# Antibody Fv design against cytochrome b-c1 complex subunit 7

The target was eukaryotic cytochrome b-c1 complex subunit 7, a component of mitochondrial respiratory complex III. The site spanned helices and adjoining loops rich in charged residues.

Target sequence: MAYLIPRILSQRSETAARQLFKMNGYNRYGFYHDDLIGGYNNTINPTVAEAYRRLLIDKPEEHDQRVYRALRASQLKIRKEILPEDQWTTYEEDMTKGRYLQPYLRQIEEEEREKARFAVEE

Starting Fv: VH: EVQLVESGGGLVQPGGSLRLSCAASGFTFDYYGMTWVRQAPGKGLEWVSYIRLSGSTTYYADSVKGRFTISRDNSKNTLYLQMNSLRAEDTAVYYCARPLFPGGPSGLDVWGQGTLVTVSS VL: DIQMTQSPSSLSASVGDRVTITCQASQDIRYSLNWYQQKPGKAPKLLIYDADLLHTGVPSRFSGSGSGTDFTFTISSLQPEDIATYYCQQGYSPPRTFGQGTKVEIK

The two are predicted to dock like this:
């Protein structure tokens, strides 16, 4: 049943992803998934810091919008509130706009893998 | 420069239809939900409709629900309001507006200059 | 729908006076309250968002306060250019209704 298994798994993967999104709850603060990979002021993880630095160079408006989402979420947390439901991040928005850091993280991971390969080959 | 420019207003008879357009420039349009607000001559502001950044979800005031349809074309940076079954009480200046932040607070920081819709026999 | 009741509907004050406008929501809207200024023939201008946050480029004589259902907008020292109609708007849930407006004039 190889033909049916790929379609069934694709449908179930989508359903499971939607359920996980609902259970995480970050969307109720207007966050995207990638907003949470590292803090706005968190520079401890050098891979994440480099990804944000590249984002700032390539897409400064998108970088600045992440800063604004973090500021609004900070106010909500201080007030112990969530956004009204019509302002929650949707799954569709998160799966598109919310993955903005992934290209940079993949670039950096590939660069680090290449460095490790050269270090072993010396 | 960030700009919103409405067009498509005019004189129409009761029961008629009209489509308003709002051309956006100077910012990344598909990062923002968009709002229509109207103001009857000599009256206050009335919230009309809102559409999320992807166009997936829409909201309407009760006074226009079922008659008006908000839509957007992100490839053309344009917001639309299709107005059907128009009534005299729909006579107003119609503004399109952008919120201060994408997905954030409701404060509307960029407004067009408005387009006048007159519904009279 | 959340009803927004603004008071007063109009006022006159002298240059330099403190002006206060109130806005009451029919239910709890947390801090989701915006204030706008509109001059005749012009589109509205955002002054204050989220009850007390001053929008960029707005003079510091404008301020807002409150939460829940009761909100206040203040002009600390009225200037001639502040002649306008002022609106509150709840941003909590659609329909995101406006107050009926307050017309401010100079004596």
């Amino acid at each position: 049943m190889a033909y049916l298994i790929p379609r069934i798994l694709s449908q179930r993967s989508e359903t499971a992803a939607r359920q996980l999104f609902k259970m995480n709850g970050y969307n109720r603060y207007g966050f995207y998934h990638d907003d949470l990979i590292g803090g706005y002021n968190n520079t401890i993880n050098p891979t994440v810091a480099e990804a944000y630095r590249r984002l700032l160079i390539d897409k400064p408006e998108e970088h600045d919008q992440r800063v604004y989402r973090a500021l609004r979420a900070s106010q909500l947390k201080i007030r112990k509130e969530i956004l009204p439901e019509d302002q929650w991040t949707t799954y569709e928005e998160d799966m598109t706009k919310g993955r903005y850091l992934q290209p940079y993280l993949r670039q950096i991971e590939e660069e680090e893998r290449e460095k490790a390969r050269f270090a072993v080959e010396e | 420069e960030v700009q919103l420019v409405e067009s498509g207003g005019g004189l129409v008879q009761p029961g008629g239809s009209l489509r308003l357009s709002c051309a956006a420039s100077g910012f990344t349009f598909d990062y923002y939900g968009m709002t229509w607000v109207r103001q009857a001559p000599g009256k206050g502001l009335e919230w009309v409709s809102y559409i999320r950044l992807s166009g997936s979800t829409t909201y309407y005031a009760d006074s226009v629900k079922g008659r008006f349809t908000i839509s957007r074309d992100n490839s053309k940076n344009t917001l639309y309001l299709q107005m059907n079954s128009l009534r005299a009480e729909d006579t107003a200046v119609y503004y399109c507006a952008r919120p201060l932040f994408p997905g954030g607070p409701s404060g509307l920081d960029v407004w067009g200059q408005g387009t006048l819709v007159t519904v009279s026999s | 729908d959340i009803q927004m009741t603004q008071s007063p509907s109009s006022l006159s004050a002298s240059v330099g006076d403190r002006v206060t406008i109130t806005c009451q929501a029919s239910q709890d809207i947390r801090y989701s309250l915006n204030w706008y200024q509109q001059k005749p023939g012009k589109a509205p201008k955002l002054l204050i968002y989220d009850a007390d946050l001053l929008h960029t480029g707005v003079p510091s004589r404008f301020s807002g306060s409150g939460s829940g259902t009761d909100f206040t907008f203040t002009i600390s020292s009225l200037q001639p250019e502040d002649i306008a109609t002022y609106y509150c708007q709840q941003g909590y849930s659609p329909p995101r209704t406006f107050g009926q407006g307050t017309k401010v004039e100079i004596k």

All structures and binding outcomes here came from computation, with no laboratory measurement. H: and L: mark the binder's heavy and light chains, and target residues have no prefix. Numbering is sequential along each chain. The baseline is the best design at the time of each trial.

## 1. H:Y59I

H:Y59, in CDR-H2, rested against D86. Computed binding with isoleucine was essentially unaltered, and the starting design remained the baseline. The variant could not be placed reliably on the target, so the result only hinted that the aromatic ring was dispensable.

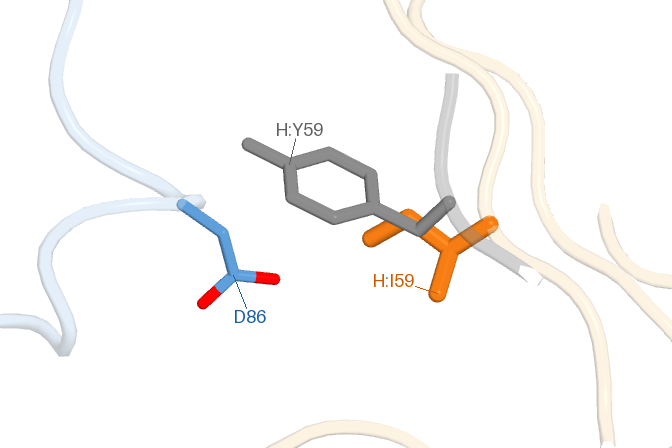
H:Y59I beside D86, with the old side chain in gray, the new one in orange and the target in blue. Dashes in these pictures mark polar contacts in a single prediction; some don't hold up in repeat predictions, and the text doesn't count them.

## 2. H:R52Y

H:R52, in CDR-H2, formed a salt bridge with E93 and hydrogen bonds to the backbone of D86 and W88. With tyrosine installed, the Fv was predicted to be an inferior binder, and the replacement was dropped. Its pose was uncertain, but a neutral phenol probably could not replace a charged group that donates several hydrogen bonds.

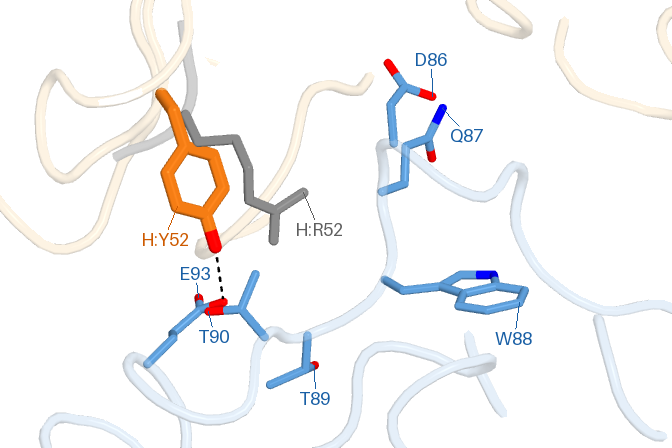
H:R52Y with D86, W88 and E93.

## 3. H:R52K and H:L53V

This trial changed the same arginine and its neighbor H:L53, which lay against E93 and K97. When both replacements were introduced, modelled binding weakened, and neither was kept. No dependable pose emerged. Lysine retains the charge with less capacity for hydrogen bonding, and valine has less reach than leucine, so either could have contributed.

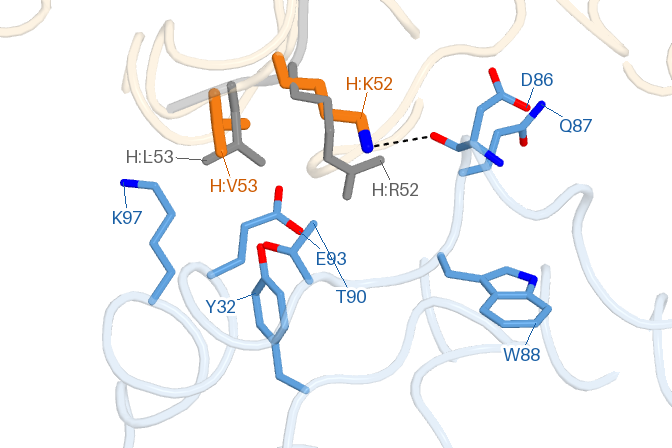
H:R52K and H:L53V with D86, W88, E93 and K97.

## 4. H:L53R

Here only the leucine touching E93 and K97 was replaced. The predictions made the arginine variant a looser binder than the baseline, which stood. Its contacts were unresolved. Leucine may have suited the hydrocarbon stems of those target side chains, whereas arginine could have brought a repulsive charge near K97.

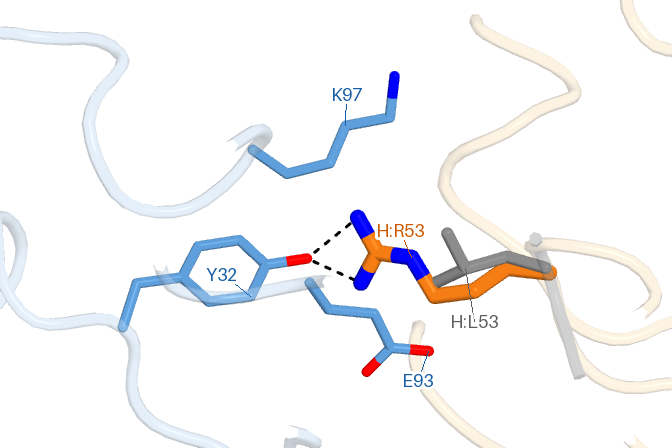
H:L53R with Y32, E93 and K97.

## 5. H:R52Q

Glutamine replaced the arginine linking D86, W88 and E93. With it included, the binder was expected to underperform the baseline, and it was set aside. The geometry was unclear, but glutamine is shorter and uncharged, so its hydrogen bonding presumably fell short of arginine's network.

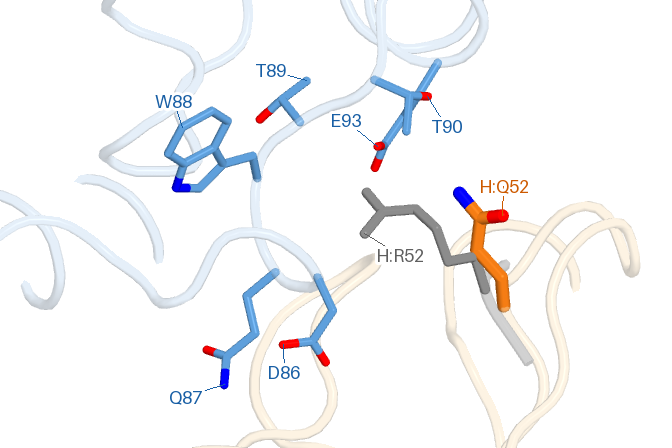
H:R52Q near D86, W88 and E93.

## 6. H:R52E

This replacement reversed the charge of the residue paired with E93. Its computed effect on binding was detrimental, leaving the baseline unchanged. Although no trustworthy structure resulted, glutamate would likely repel E93 and offer no side-chain donor to the backbone carbonyls.

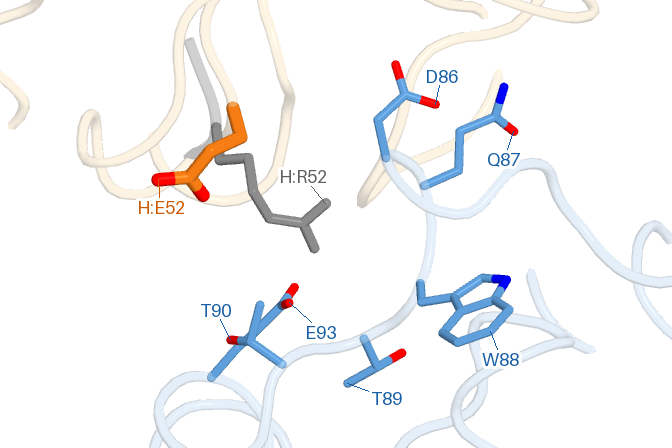
H:R52E with the target's D86 to T90 segment and E93.

## 7. L:Y92F

L:Y92, in CDR-L3, sat against P84, and phenylalanine removed only its hydroxyl. Binding was computed to be about the same, so tyrosine stayed. The new ring still touched P84, suggesting that this packing did not need the hydroxyl. The residue's backbone gained a hydrogen bond to Q87, while the salt bridge between L:D50 and R72 disappeared.

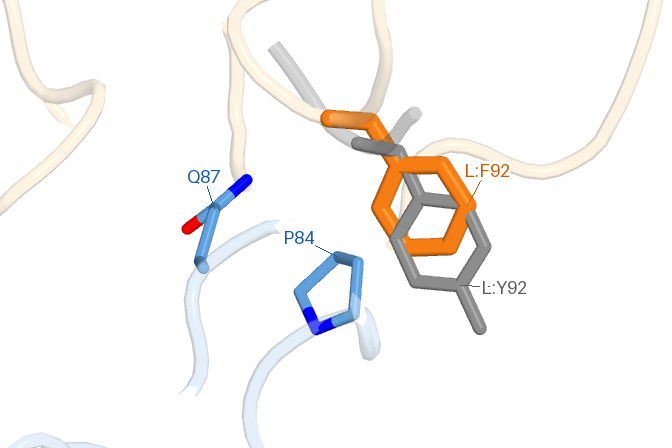
L:Y92F with P84 and Q87.

## 8. H:R52V

A small, branched hydrocarbon took the place of the arginine that held D86, W88 and E93. With valine installed, the modelled binder proved inferior and was discarded. Its placement was doubtful, but the likely cause was that valine's side chain can make none of those polar bonds.

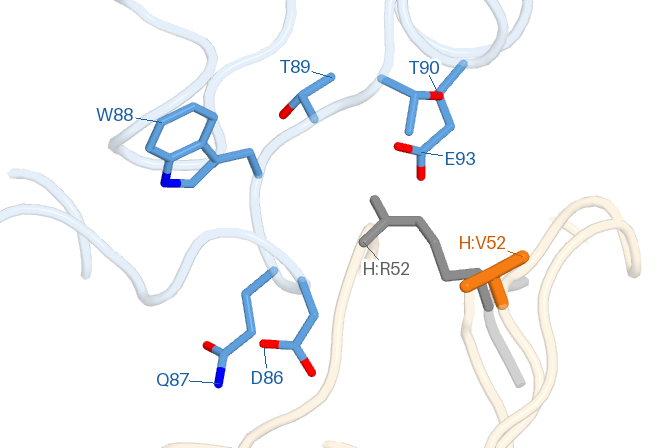
H:R52V alongside D86, W88 and E93.

## 9. H:Y31K

H:Y31, in CDR-H1, hydrogen-bonded to E62 and nestled among E62, Q65 and K97. When lysine was introduced, predicted binding weakened, and tyrosine was retained. The new contacts could not be assigned. Any attraction to E62 may have been outweighed by lost ring packing or repulsion from K97.

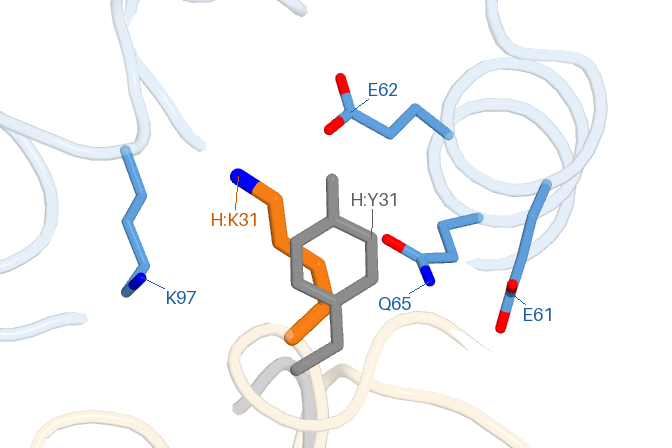
H:Y31K with E61, E62, Q65 and K97.

## 10. H:R52K and H:F101Y

Lysine again replaced the arginine paired with E93, while H:F101, a CDR-H3 residue against Y68, gained a hydroxyl. The pair was predicted to make a looser binder and was not carried forward. The pose was unreliable. Earlier trials made the loss of arginine a plausible cause, but neither replacement was tested alone.

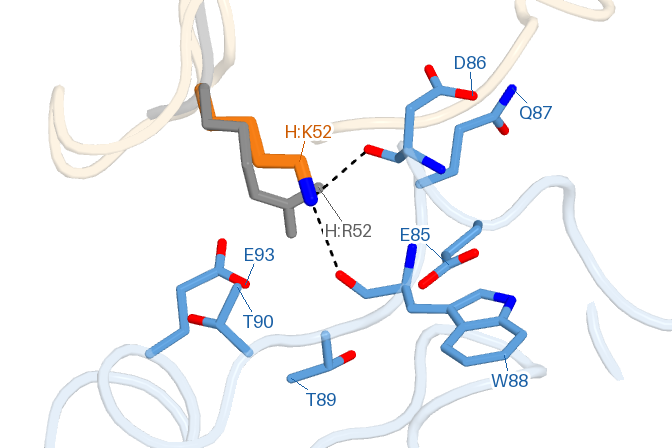
H:R52K with D86, W88 and E93.

## 11. H:L53R and H:P105I

The leucine against E93 and K97 again became arginine, and H:P105 in CDR-H3, which only grazed R72, became isoleucine. Carrying both, the binder was expected to underperform, so the baseline held. No clear pose was obtained. H:L53R had been unfavorable alone and might account for this, leaving isoleucine's effect unknown.

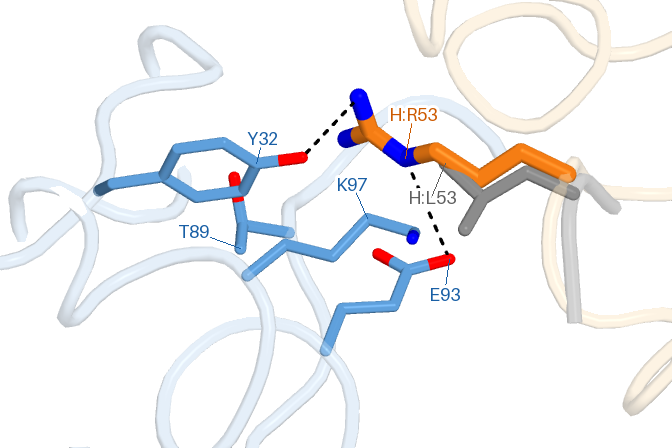
H:L53R with Y32, T89, E93 and K97.

## 12. L:L53Y

L:L53, in CDR-L2, made only marginal contact with Q75. The predicted effect of tyrosine on binding was strongly favorable, and this variant became the baseline. L:Y53 packed against both Q75 and R79, and the framework residue L:Y49 gained a hydrogen bond to Q75. The larger, flat side chain probably covered a stretch of helix that leucine could hardly reach, offering a surface to two long polar side chains one turn apart.

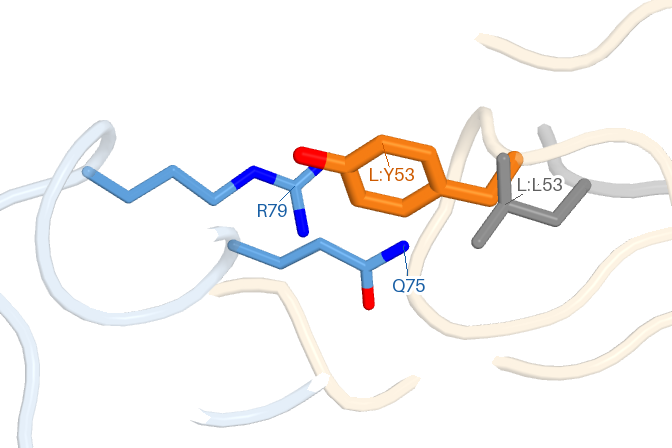
L:L53Y with Q75 and R79.

## 13. H:S54L

H:S54, in CDR-H2, had no consistent contact with the target. When leucine was introduced, modelled binding improved, and the replacement joined the baseline. H:L54 lay against E92 and E93, and the gain plausibly came from covering the nonpolar stems of these glutamates. Elsewhere, H:F101 picked up L71, while H:Y59 lost its contact with D86 and L:R30 lost a salt bridge with E81.

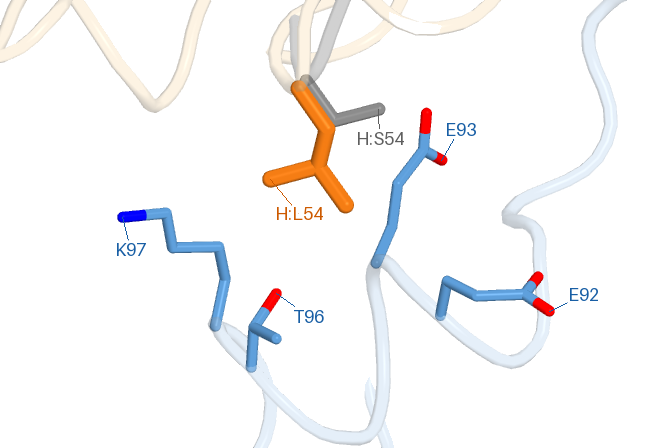
H:S54L with E92, E93, T96 and K97.

## 14. H:P105H and L:D50Q

In this baseline, H:P105 rested on Q87. L:D50, in CDR-L2, formed a salt bridge with R72 and hydrogen-bonded through its own backbone to R79. Together the replacements were predicted to make a tighter binder, and both entered the baseline.

H:H105 still touched Q87, and L:Q50 kept the backbone bond but lost the salt bridge. These contacts did not explain the gain, and neither replacement could be credited separately.

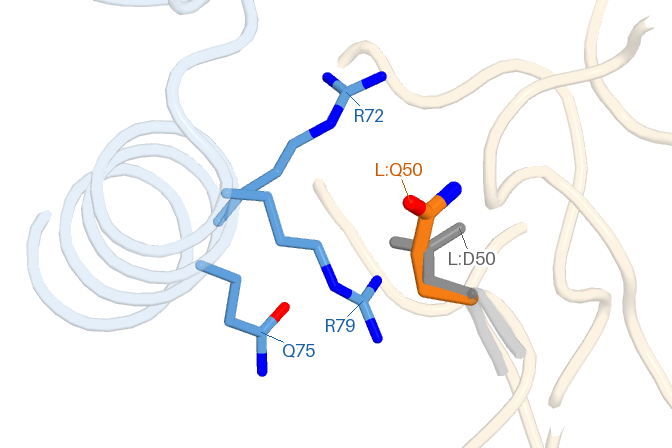
L:D50Q with R72, Q75 and R79.

## 15. H:F27L

H:F27, in CDR-H1, just brushed E61. With leucine included, the binder was expected to track the baseline closely, and the replacement was not adopted. H:L27 made no lasting target contact, and H:T28 lost both hydrogen bonds to E61, suggesting that those bonds contributed little.

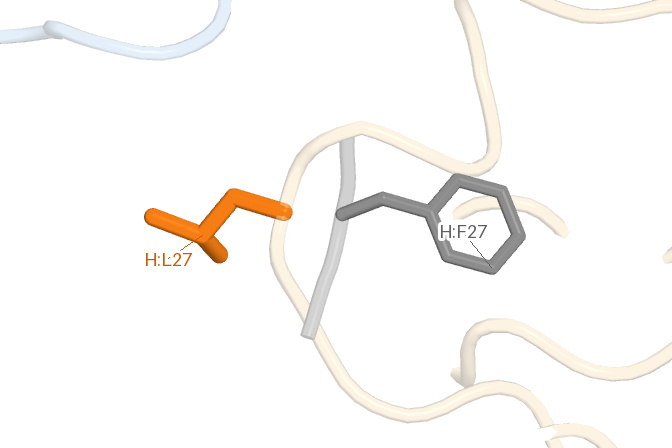
H:F27L, with the old binder laid onto the new pose and no target residue near enough to draw.

## 16. H:D109G

H:D109, in CDR-H3, had no regular partner on the target. The computed effect of glycine was detrimental, so aspartate stayed. Glycine also lacked steady target contact, and a new contact between L:Q50 and R72 did not explain the decline. Aspartate may have supported the loop's shape, which flexible glycine could have loosened.

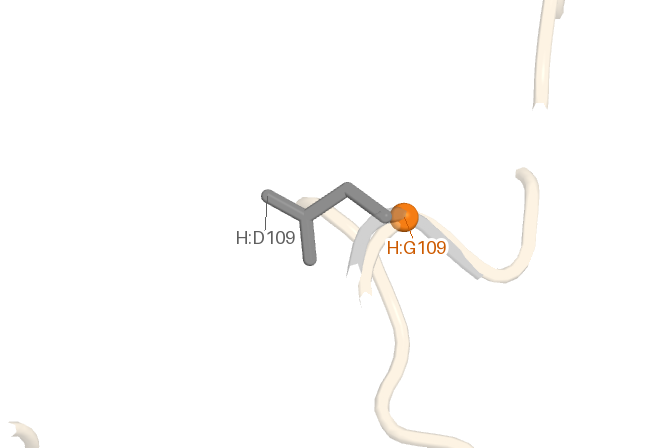
H:D109G, with no target residue close enough to show.

## The resulting design

The best design came from trial 14 and carried H:S54L, H:P105H, L:D50Q and L:L53Y. It was predicted to bind far better than the starting Fv, with a confidently modelled interface.

Final Fv: VH: EVQLVESGGGLVQPGGSLRLSCAASGFTFDYYGMTWVRQAPGKGLEWVSYIRLLGSTTYYADSVKGRFTISRDNSKNTLYLQMNSLRAEDTAVYYCARPLFPGGHSGLDVWGQGTLVTVSS VL: DIQMTQSPSSLSASVGDRVTITCQASQDIRYSLNWYQQKPGKAPKLLIYQADYLHTGVPSRFSGSGSGTDFTFTISSLQPEDIATYYCQQGYSPPRTFGQGTKVEIK

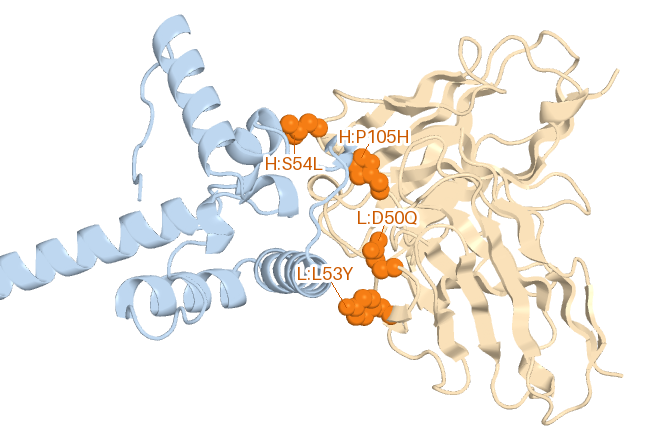
The whole final complex, with the target pale blue, the binder pale orange and the side chains that differ from the start as orange spheres.

## What this target wants from a binder

The predictions favored arginine at H:52, where one side chain joined E93 to the backbone of D86 and W88. Beside it, they favored leucines at H:53 and H:54 against E92, E93 and K97. Tyrosine suited H:31, among E62, Q65 and K97, and especially L:53, where covering Q75 and R79 accompanied the largest predicted gain. H:H105 and L:Q50 were favored as a pair. H:F101 on Y68, L71 and R72 also formed part of the modelled interface, as did salt bridges from H:D30 to K97, L:D52 to R79 and L:R96 to D86, though none was tested alone.

The predictions disfavored replacing H:R52, putting positive charge at H:31 or H:53 near K97, and placing glycine at H:109. On this highly charged surface, they favored keeping the arginine network and adding packing where the binder had scarcely reached the target.